# Fitting a helical minibinder to a GIY-YIG domain

The binder covered a surface made of strands and a neighbouring helix, along with residues near both ends of the target chain. The target was a GIY-YIG domain-containing protein from the bacterial candidate phyla, and the binder was a 63-residue minibinder that met it with two helices.

Target sequence: MWYVYILLCRGNSYYIGITNDLERRFKDHQEGKGGAYTKSHKPIRLVYSEPHPDRSSALKREIQLKKLSRIKKEKLVAEIKITL

Starting binder sequence: SKELEKIIKILEIILTMFGTAYGQLFVENAKEESEEVKKAKKIFKKMFKKLEKLLEKVRKLAQ

Folding the sequences together gives this model.
Amino acid sequence: MWYVYILLCRGNSYYIGITNDLERRFKDHQEGKGGAYTKSHKPIRLVYSEPHPDRSSALKREIQLKKLSRIKKEKLVAEIKITL
Amino acid sequence: SKELEKIIKILEIILTMFGTAYGQLFVENAKEESEEVKKAKKIFKKMFKKLEKLLEKVRKLAQ
Repeated sequence: MWYVYILLCRGNSYYIGITNDLERRFKDHQEGKGGAYTKSHKPIRLVYSEPHPDRSSALKREIQLKKLSRIKKEKLVAEIKITL
Repeated sequence: SKELEKIIKILEIILTMFGTAYGQLFVENAKEESEEVKKAKKIFKKMFKKLEKLLEKVRKLAQ
């Protein structure tokens, strides 16, 4: 199982990535092992995730999400909160 | 197999919502967690894993 996810980072920025293990990937980001962006823009929380059957599907979706405007990304995140 | 596709879409929505909530529980840890909170988080983790397995099984049926 693969996931496309969005992190809210310090400075009110979004980070978009993919993983096959949500829990491990979060620990990596929290420990500064998630890459250069999240080392300088500390992650605050996960705000979105969606499941994908394989890495290829997740990569295609990651590209789509990275192209979205901030407003459209916020709409996607807000839809999860509303349906709770 | 149209019905299986609908079930898959429903499960994907459920996993999107549940996985996002689950991920927040493991990123936004309390400064001090009670044993009851630790147990509740383990239950959520088990349920999340079961939902993942369910979606994988239903996708195989839709082949």

A script chose the replacements and made each variant from the best design so far, called the parent here. All structures and binding effects were computed, and only experiments could confirm them.

## Contacts along the two binder helices

The first variant combined V27L, F48D and L55F, and the modelled interface deteriorated sharply. In the parent, binder V27 lay against target F26 and R45, binder F48 against target Y3 and L22, and binder L55 against target M1 and P51. The variant could not be placed reliably on the target. Putting a charged aspartate where an aromatic ring had packed was a plausible cost, but its effect could not be separated from the other replacements.

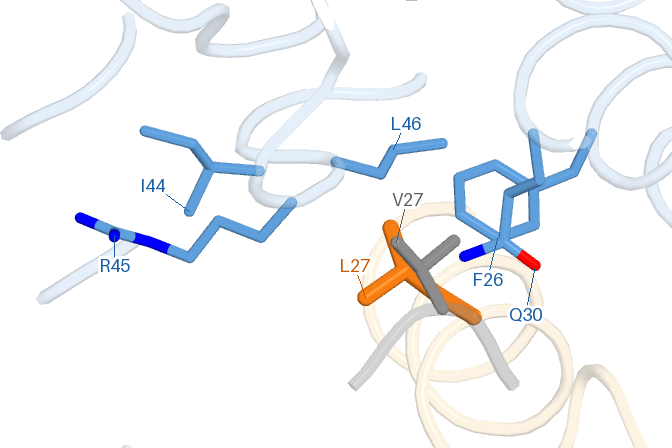
Binder V27L, with the old side chain in gray, the new one in orange, and target F26, Q30, I44, R45 and L46 in blue. Here and below, any dashes link polar atoms that lie close in one sampled model; a bond that most other predictions lack is treated as absent in the text.

T16G alone left the score about level, and the parent was kept. The binder's threonine had touched target Y48, E50 and I80. Glycine gave up that packing and made a backbone hydrogen bond to target S49, while binder L15 reached target Y3. The gains and losses may have cancelled.

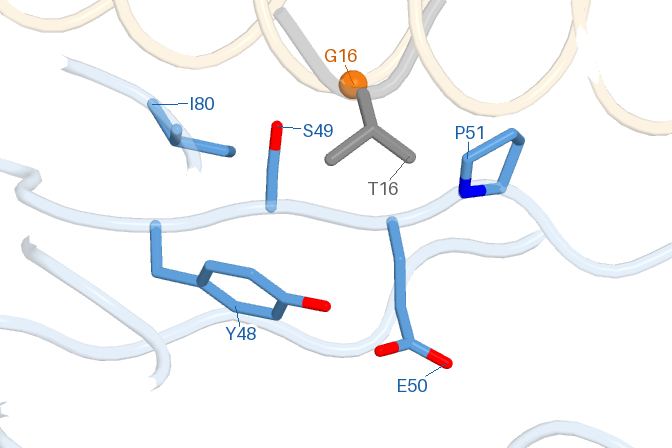
Binder T16G beside target Y48, S49, E50, P51 and I80.

The predicted effect of E52R was negative. Binder E52 had rested against target Y3 and formed a hydrogen bond with it. No dependable pose emerged for the variant, but arginine is longer, oppositely charged and unable to accept a hydrogen bond as a carboxylate does, so it probably suited the tyrosine less well.

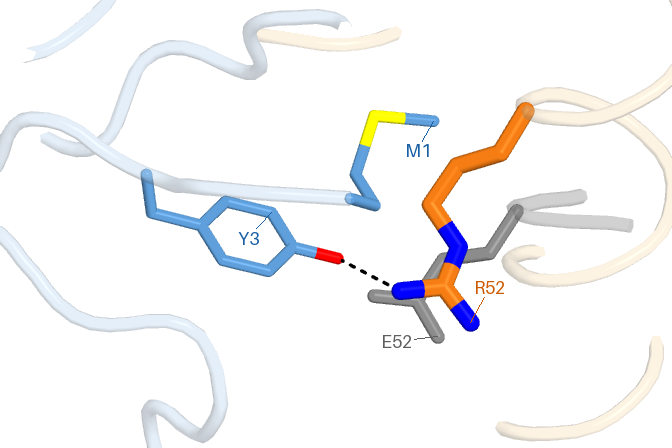
Binder E52R with target M1 and Y3.

## The target helix and the adjoining strand

With G23I, the modelled interface improved greatly, and this variant became the parent. Glycine had only grazed target F26 and L46, whereas isoleucine packed against both and against target L22 and E23. A branched hydrophobic side chain apparently filled vacant space between the target's helix and strand. Nearby, binder Y22 also came into contact with target E23.

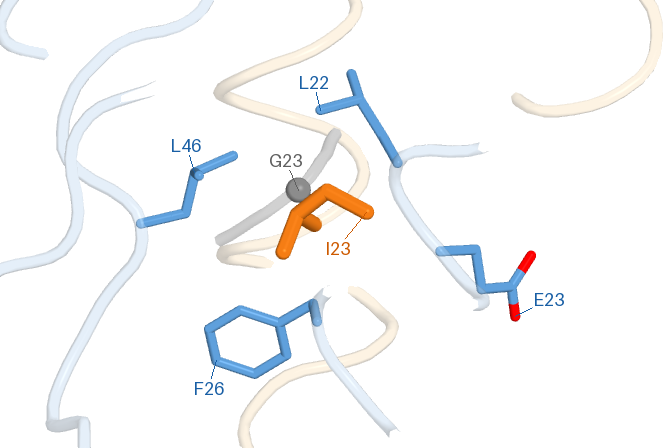
Binder G23I among target L22, E23, F26 and L46.

V27S was inferior by the score and was dropped. Valine had been lying against target E23 and K27, while serine touched target F26 instead. Binder E28 lost its contacts with target F26 and Q30, and binder Q24 stopped packing against target R45, so the cost may have arisen partly at neighbouring positions.

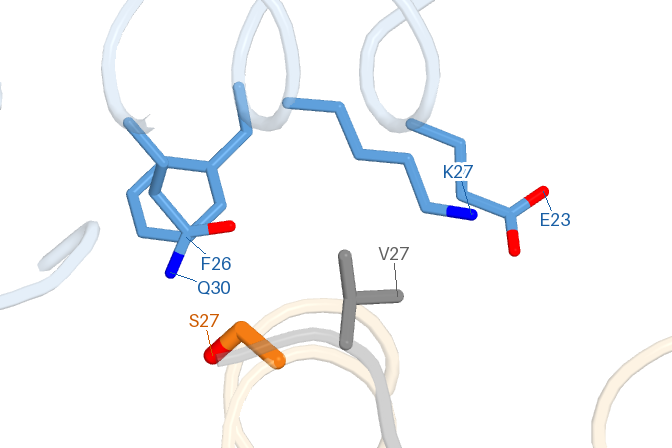
Binder V27S near target E23, F26, K27 and Q30.

Next came T16G, A30E and K41Y together, with a positive predicted effect, and all three were carried forward. Binder G16 again made its backbone hydrogen bond to target S49. Binder E30 formed a salt bridge to target K27, where alanine had made no lasting contact. Binder Y41 packed against and hydrogen-bonded to target E23, which lysine had scarcely reached. Since T16G had been neutral in an earlier parent, the new contacts with the target helix were a likely source of the gain, although neither replacement was tested alone.

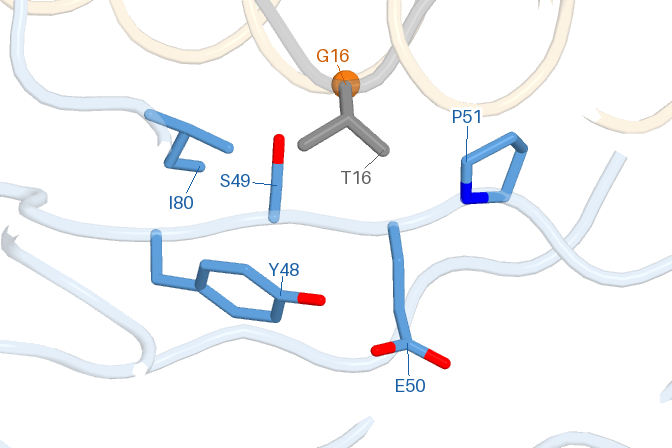
Binder T16G facing target Y48 through P51 and I80.

The combination of E12R, Y22I, L25R and F48Y was far inferior by the score. In the parent, binder E12 touched target P51, binder Y22 hydrogen-bonded to target E23, and binder F48 lay against target Y3, while binder L25 had no stable partner. Isoleucine could not supply tyrosine's hydroxyl, and an added hydroxyl at position 48 might have fitted poorly. Without a trustworthy pose, however, the cause remained open.

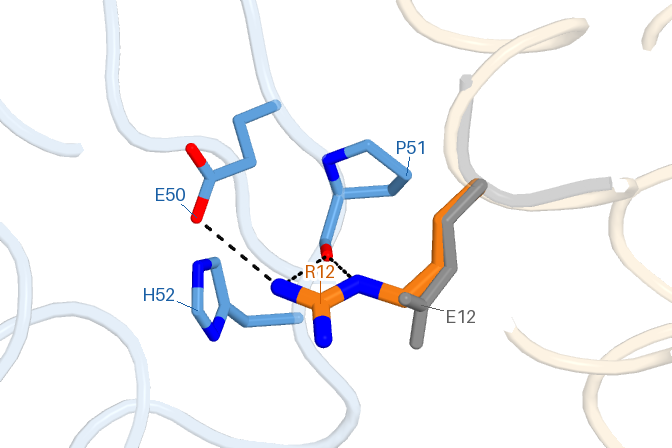
Binder E12R alongside target E50, P51 and H52.

## The strand and the target's chain ends

M17A with T20V improved the modelled interface, giving a new parent. Binder T20 had packed against target L46 and V47 and hydrogen-bonded to target S49. Valine, similar in shape but nonpolar, gave up that bonding and packed along target L46, V47, Y48, S49 and I80. Binder A17 kept little of methionine's contact with target I80, and binder Q24 gained a hydrogen bond to target R45. This largely hydrophobic patch may have favored broader packing over a hydroxyl, though the gain belonged to the pair.

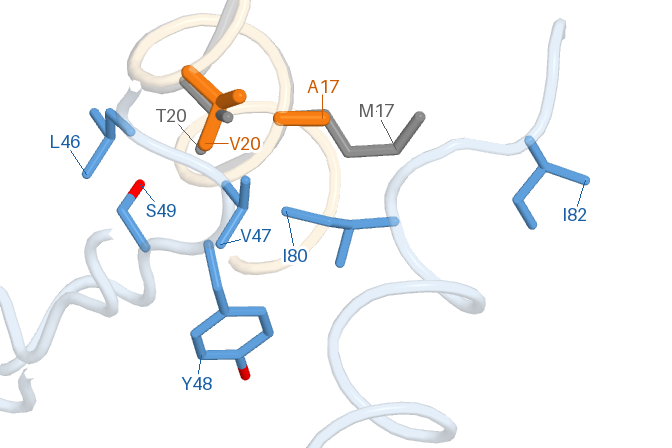
Binder T20V and M17A with target L46 through S49, I80 and I82.

For R59Y, the predicted effect was roughly neutral, so arginine stayed. It had hydrogen-bonded to the backbone of target P51 and touched target P53. Tyrosine kept the latter contact and exchanged the hydrogen bond for packing against target M1, apparently an even trade.

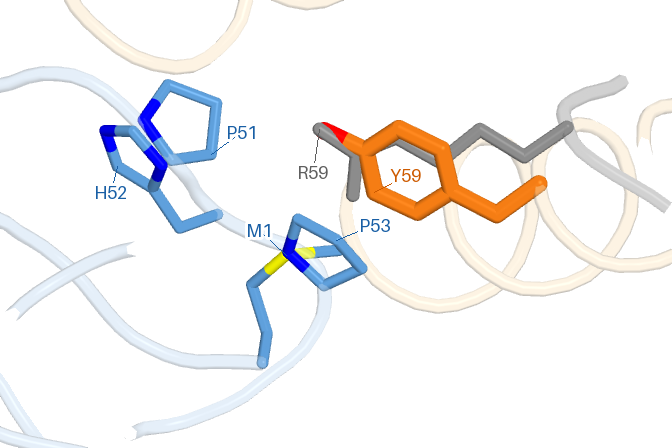
Binder R59Y near target M1, P51, H52 and P53.

## The rim around target F26 and R45

The modelled interface deteriorated with E28Q, Y41K and E52D. Binder Q28 kept glutamate's packing but lost the salt bridge to target R45 and the backbone hydrogen bond to target Q30. Binder K41 hardly reached target E23, which tyrosine had engaged directly. The shorter binder D52 still hydrogen-bonded to target Y3 but no longer packed against it. Any of these losses could have contributed.

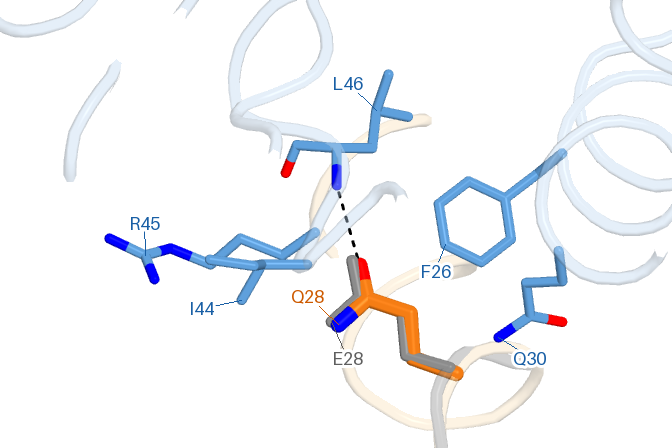
Binder E28Q with target F26, Q30, I44, R45 and L46.

V27K made little difference to the score and was not adopted. Where valine had touched target E23 and K27, the binder's new lysine lay against target F26 and hydrogen-bonded to the backbone of target I44. Binder Q24 lost its hold on target R45, which may have offset that gain.

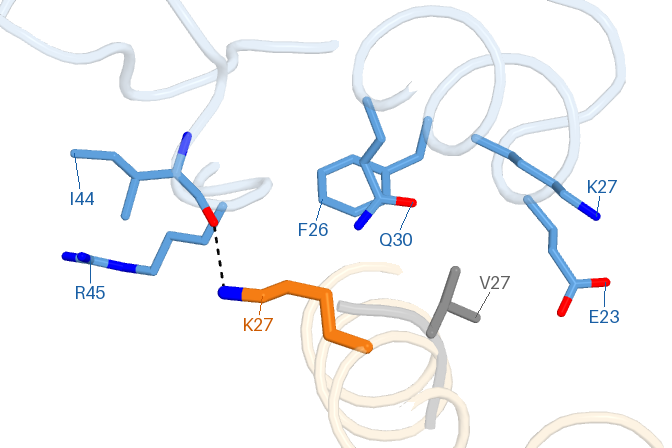
Binder V27K amid target E23, F26, K27, Q30, I44 and R45.

A variant carrying E12W, V27A and E28F was also about equal to the parent, which remained in place. Tryptophan extended the binder's contact from target P51 to H52 and P53. Alanine gave up valine's packing and only brushed target F26, while phenylalanine kept none of glutamate's contacts, including the salt bridge to target R45. The larger ring at position 12 may have compensated for these losses.

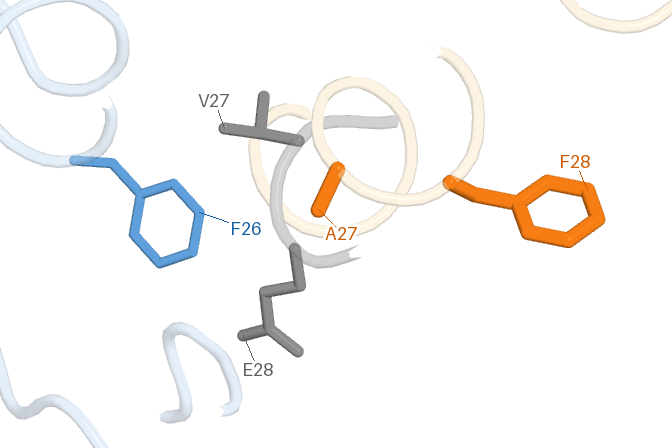
Binder E28F and V27A with target F26, the old binder superimposed on the new pose.

Together, E12L, G19S and E28V had a negative predicted effect. Binder L12 touched target P51 as glutamate had, while binder V28 lost the parent's contacts at the rim. At binder position 19, glycine had sat lightly against target L22, L46 and S49. Serine hydrogen-bonded to S49, but binder G16 lost its own bond to that residue. Crowding against the strand was one possible explanation, and an uncompensated loss at position 28 was another.

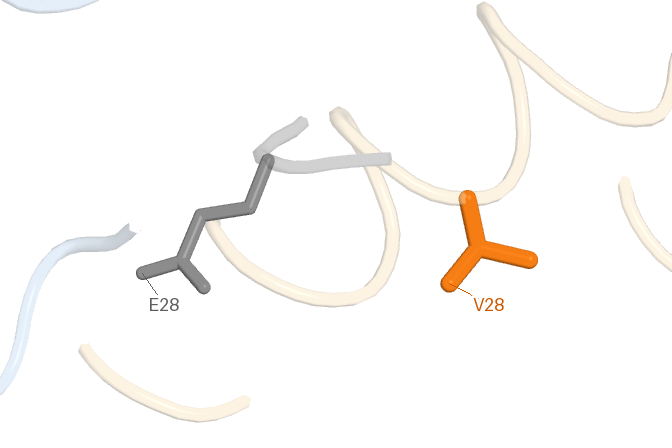
Binder E28V, with the old binder superimposed on the new pose and no target residue near enough to draw.

Pairing Q24N with V27P gave a variant inferior by the score. Asparagine kept the hydrogen bond to the backbone of target L46 but lost glutamine's contacts with target R45. Proline made no steady contact in place of valine's, and binder E28 disengaged from target F26 and Q30. Because proline lacks a backbone amide hydrogen, it may have disturbed this part of the binder helix.

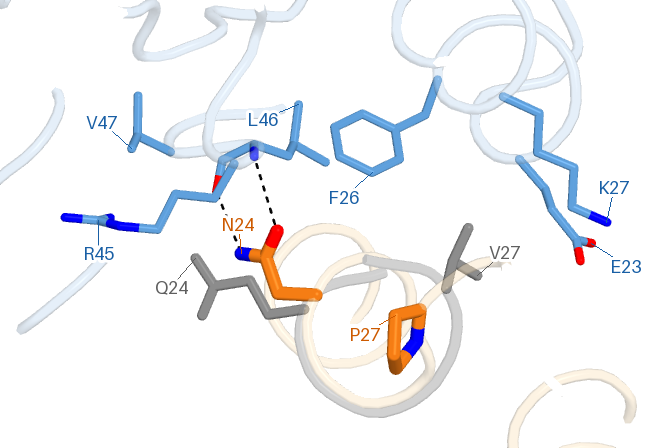
Binder Q24N and V27P near target E23, F26, K27 and R45 through V47.

## Both flanks of the interface

The variant with E12R, L25T, V27S and E56K was superior by the score and became the parent. Binder R12 retained the packing against target P51, added a hydrogen bond to its backbone, and formed a salt bridge with target E50. Binder position 25 still had no steady contact, and binder K56 touched target M1 as glutamate had. Binder S27 again exchanged target E23 and K27 for target F26.

Placing a positive charge beside target E50 was the most suggestive change, but it was never isolated. E12R had also appeared in a far inferior combination, and V27S alone had been unfavorable, so neither could be called helpful in every setting.

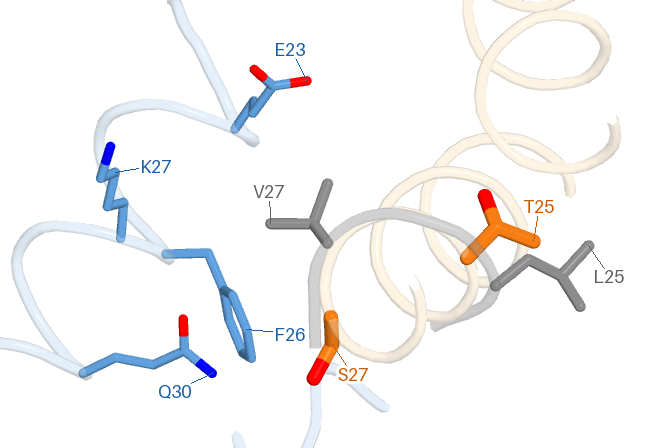
Binder V27S and L25T with target E23, F26, K27 and Q30.

F26L, E52R and L55K had a strongly negative predicted effect. The binder's F26 had spanned target E23, F26 and K27, whereas leucine reached only E23. Binder R52 touched target P53 in place of glutamate's partner, target Y3. Binder K55 lost leucine's packing against target M1 and P51. The result agreed with the earlier cost of E52R alone, and the lost hydrophobic packing probably added to it.

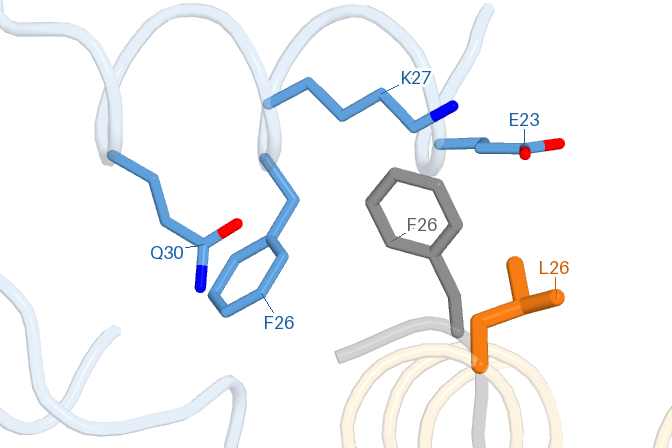
Binder F26L opposite target E23, F26, K27 and Q30.

Q24N by itself left the modelled interface essentially unchanged in quality and was not kept. In this parent, glutamine only skimmed target R45. Asparagine packed against target L46 and hydrogen-bonded to its backbone, and the contacts did not explain why this brought no gain.

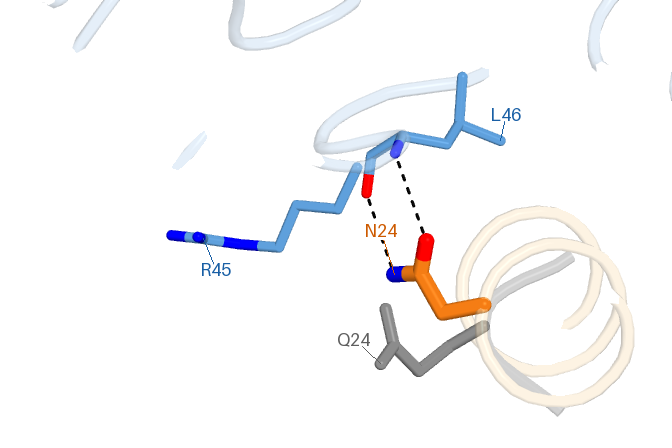
Binder Q24N beside target R45 and L46.

## The interface as a whole

The best design was the parent produced by E12R, L25T, V27S and E56K, which also inherited G23I, T16G, A30E, K41Y, M17A and T20V. It was far superior to the start by the score, and its interface was predicted with confidence.

Final binder sequence: SKELEKIIKILRIILGAFGVAYIQTFSENEKEESEEVKKAYKIFKKMFKKLEKLLKKVRKLAQ

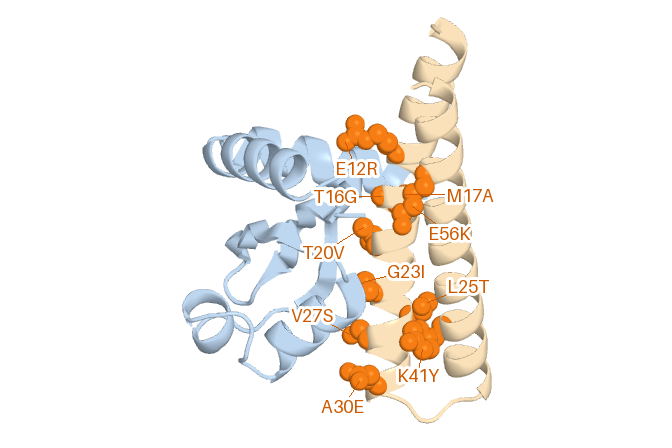
The final complex, with the target in pale blue, the binder in pale orange and side chains that differ from the start as orange spheres.

The predictions favored a hydrophobic center on the binder's first helix. The clearest evidence was for isoleucine at position 23, packed among target L22, E23, F26 and L46. Binder V20 continued that surface along the strand to target I80. Small residues accompanied it, with binder G16 bonding through its backbone to target S49 and binder A17 lying against target I80, T83 and L84. Larger nonpolar side chains covered the flanks: binder F26 on the target helix, binder F48 on target Y3 and L22, and binder L15 and L55 around target P51.

Around that center, the favored design supplied matching polar partners. Binder R12 paired with target E50, binder E52 with target Y3, and binder Y22, Y41 and K45 with target E23. The rim seemed more negotiable, since binder E28 and E30 were not among the final contacts, and certain single replacements at binder positions 24, 27 and 59 were neutral.

The predictions argued most directly against arginine at binder position 52. On the weaker evidence of combined replacements, they also discouraged charges at the packing positions 48 and 55, a smaller side chain at 26, and proline at 27.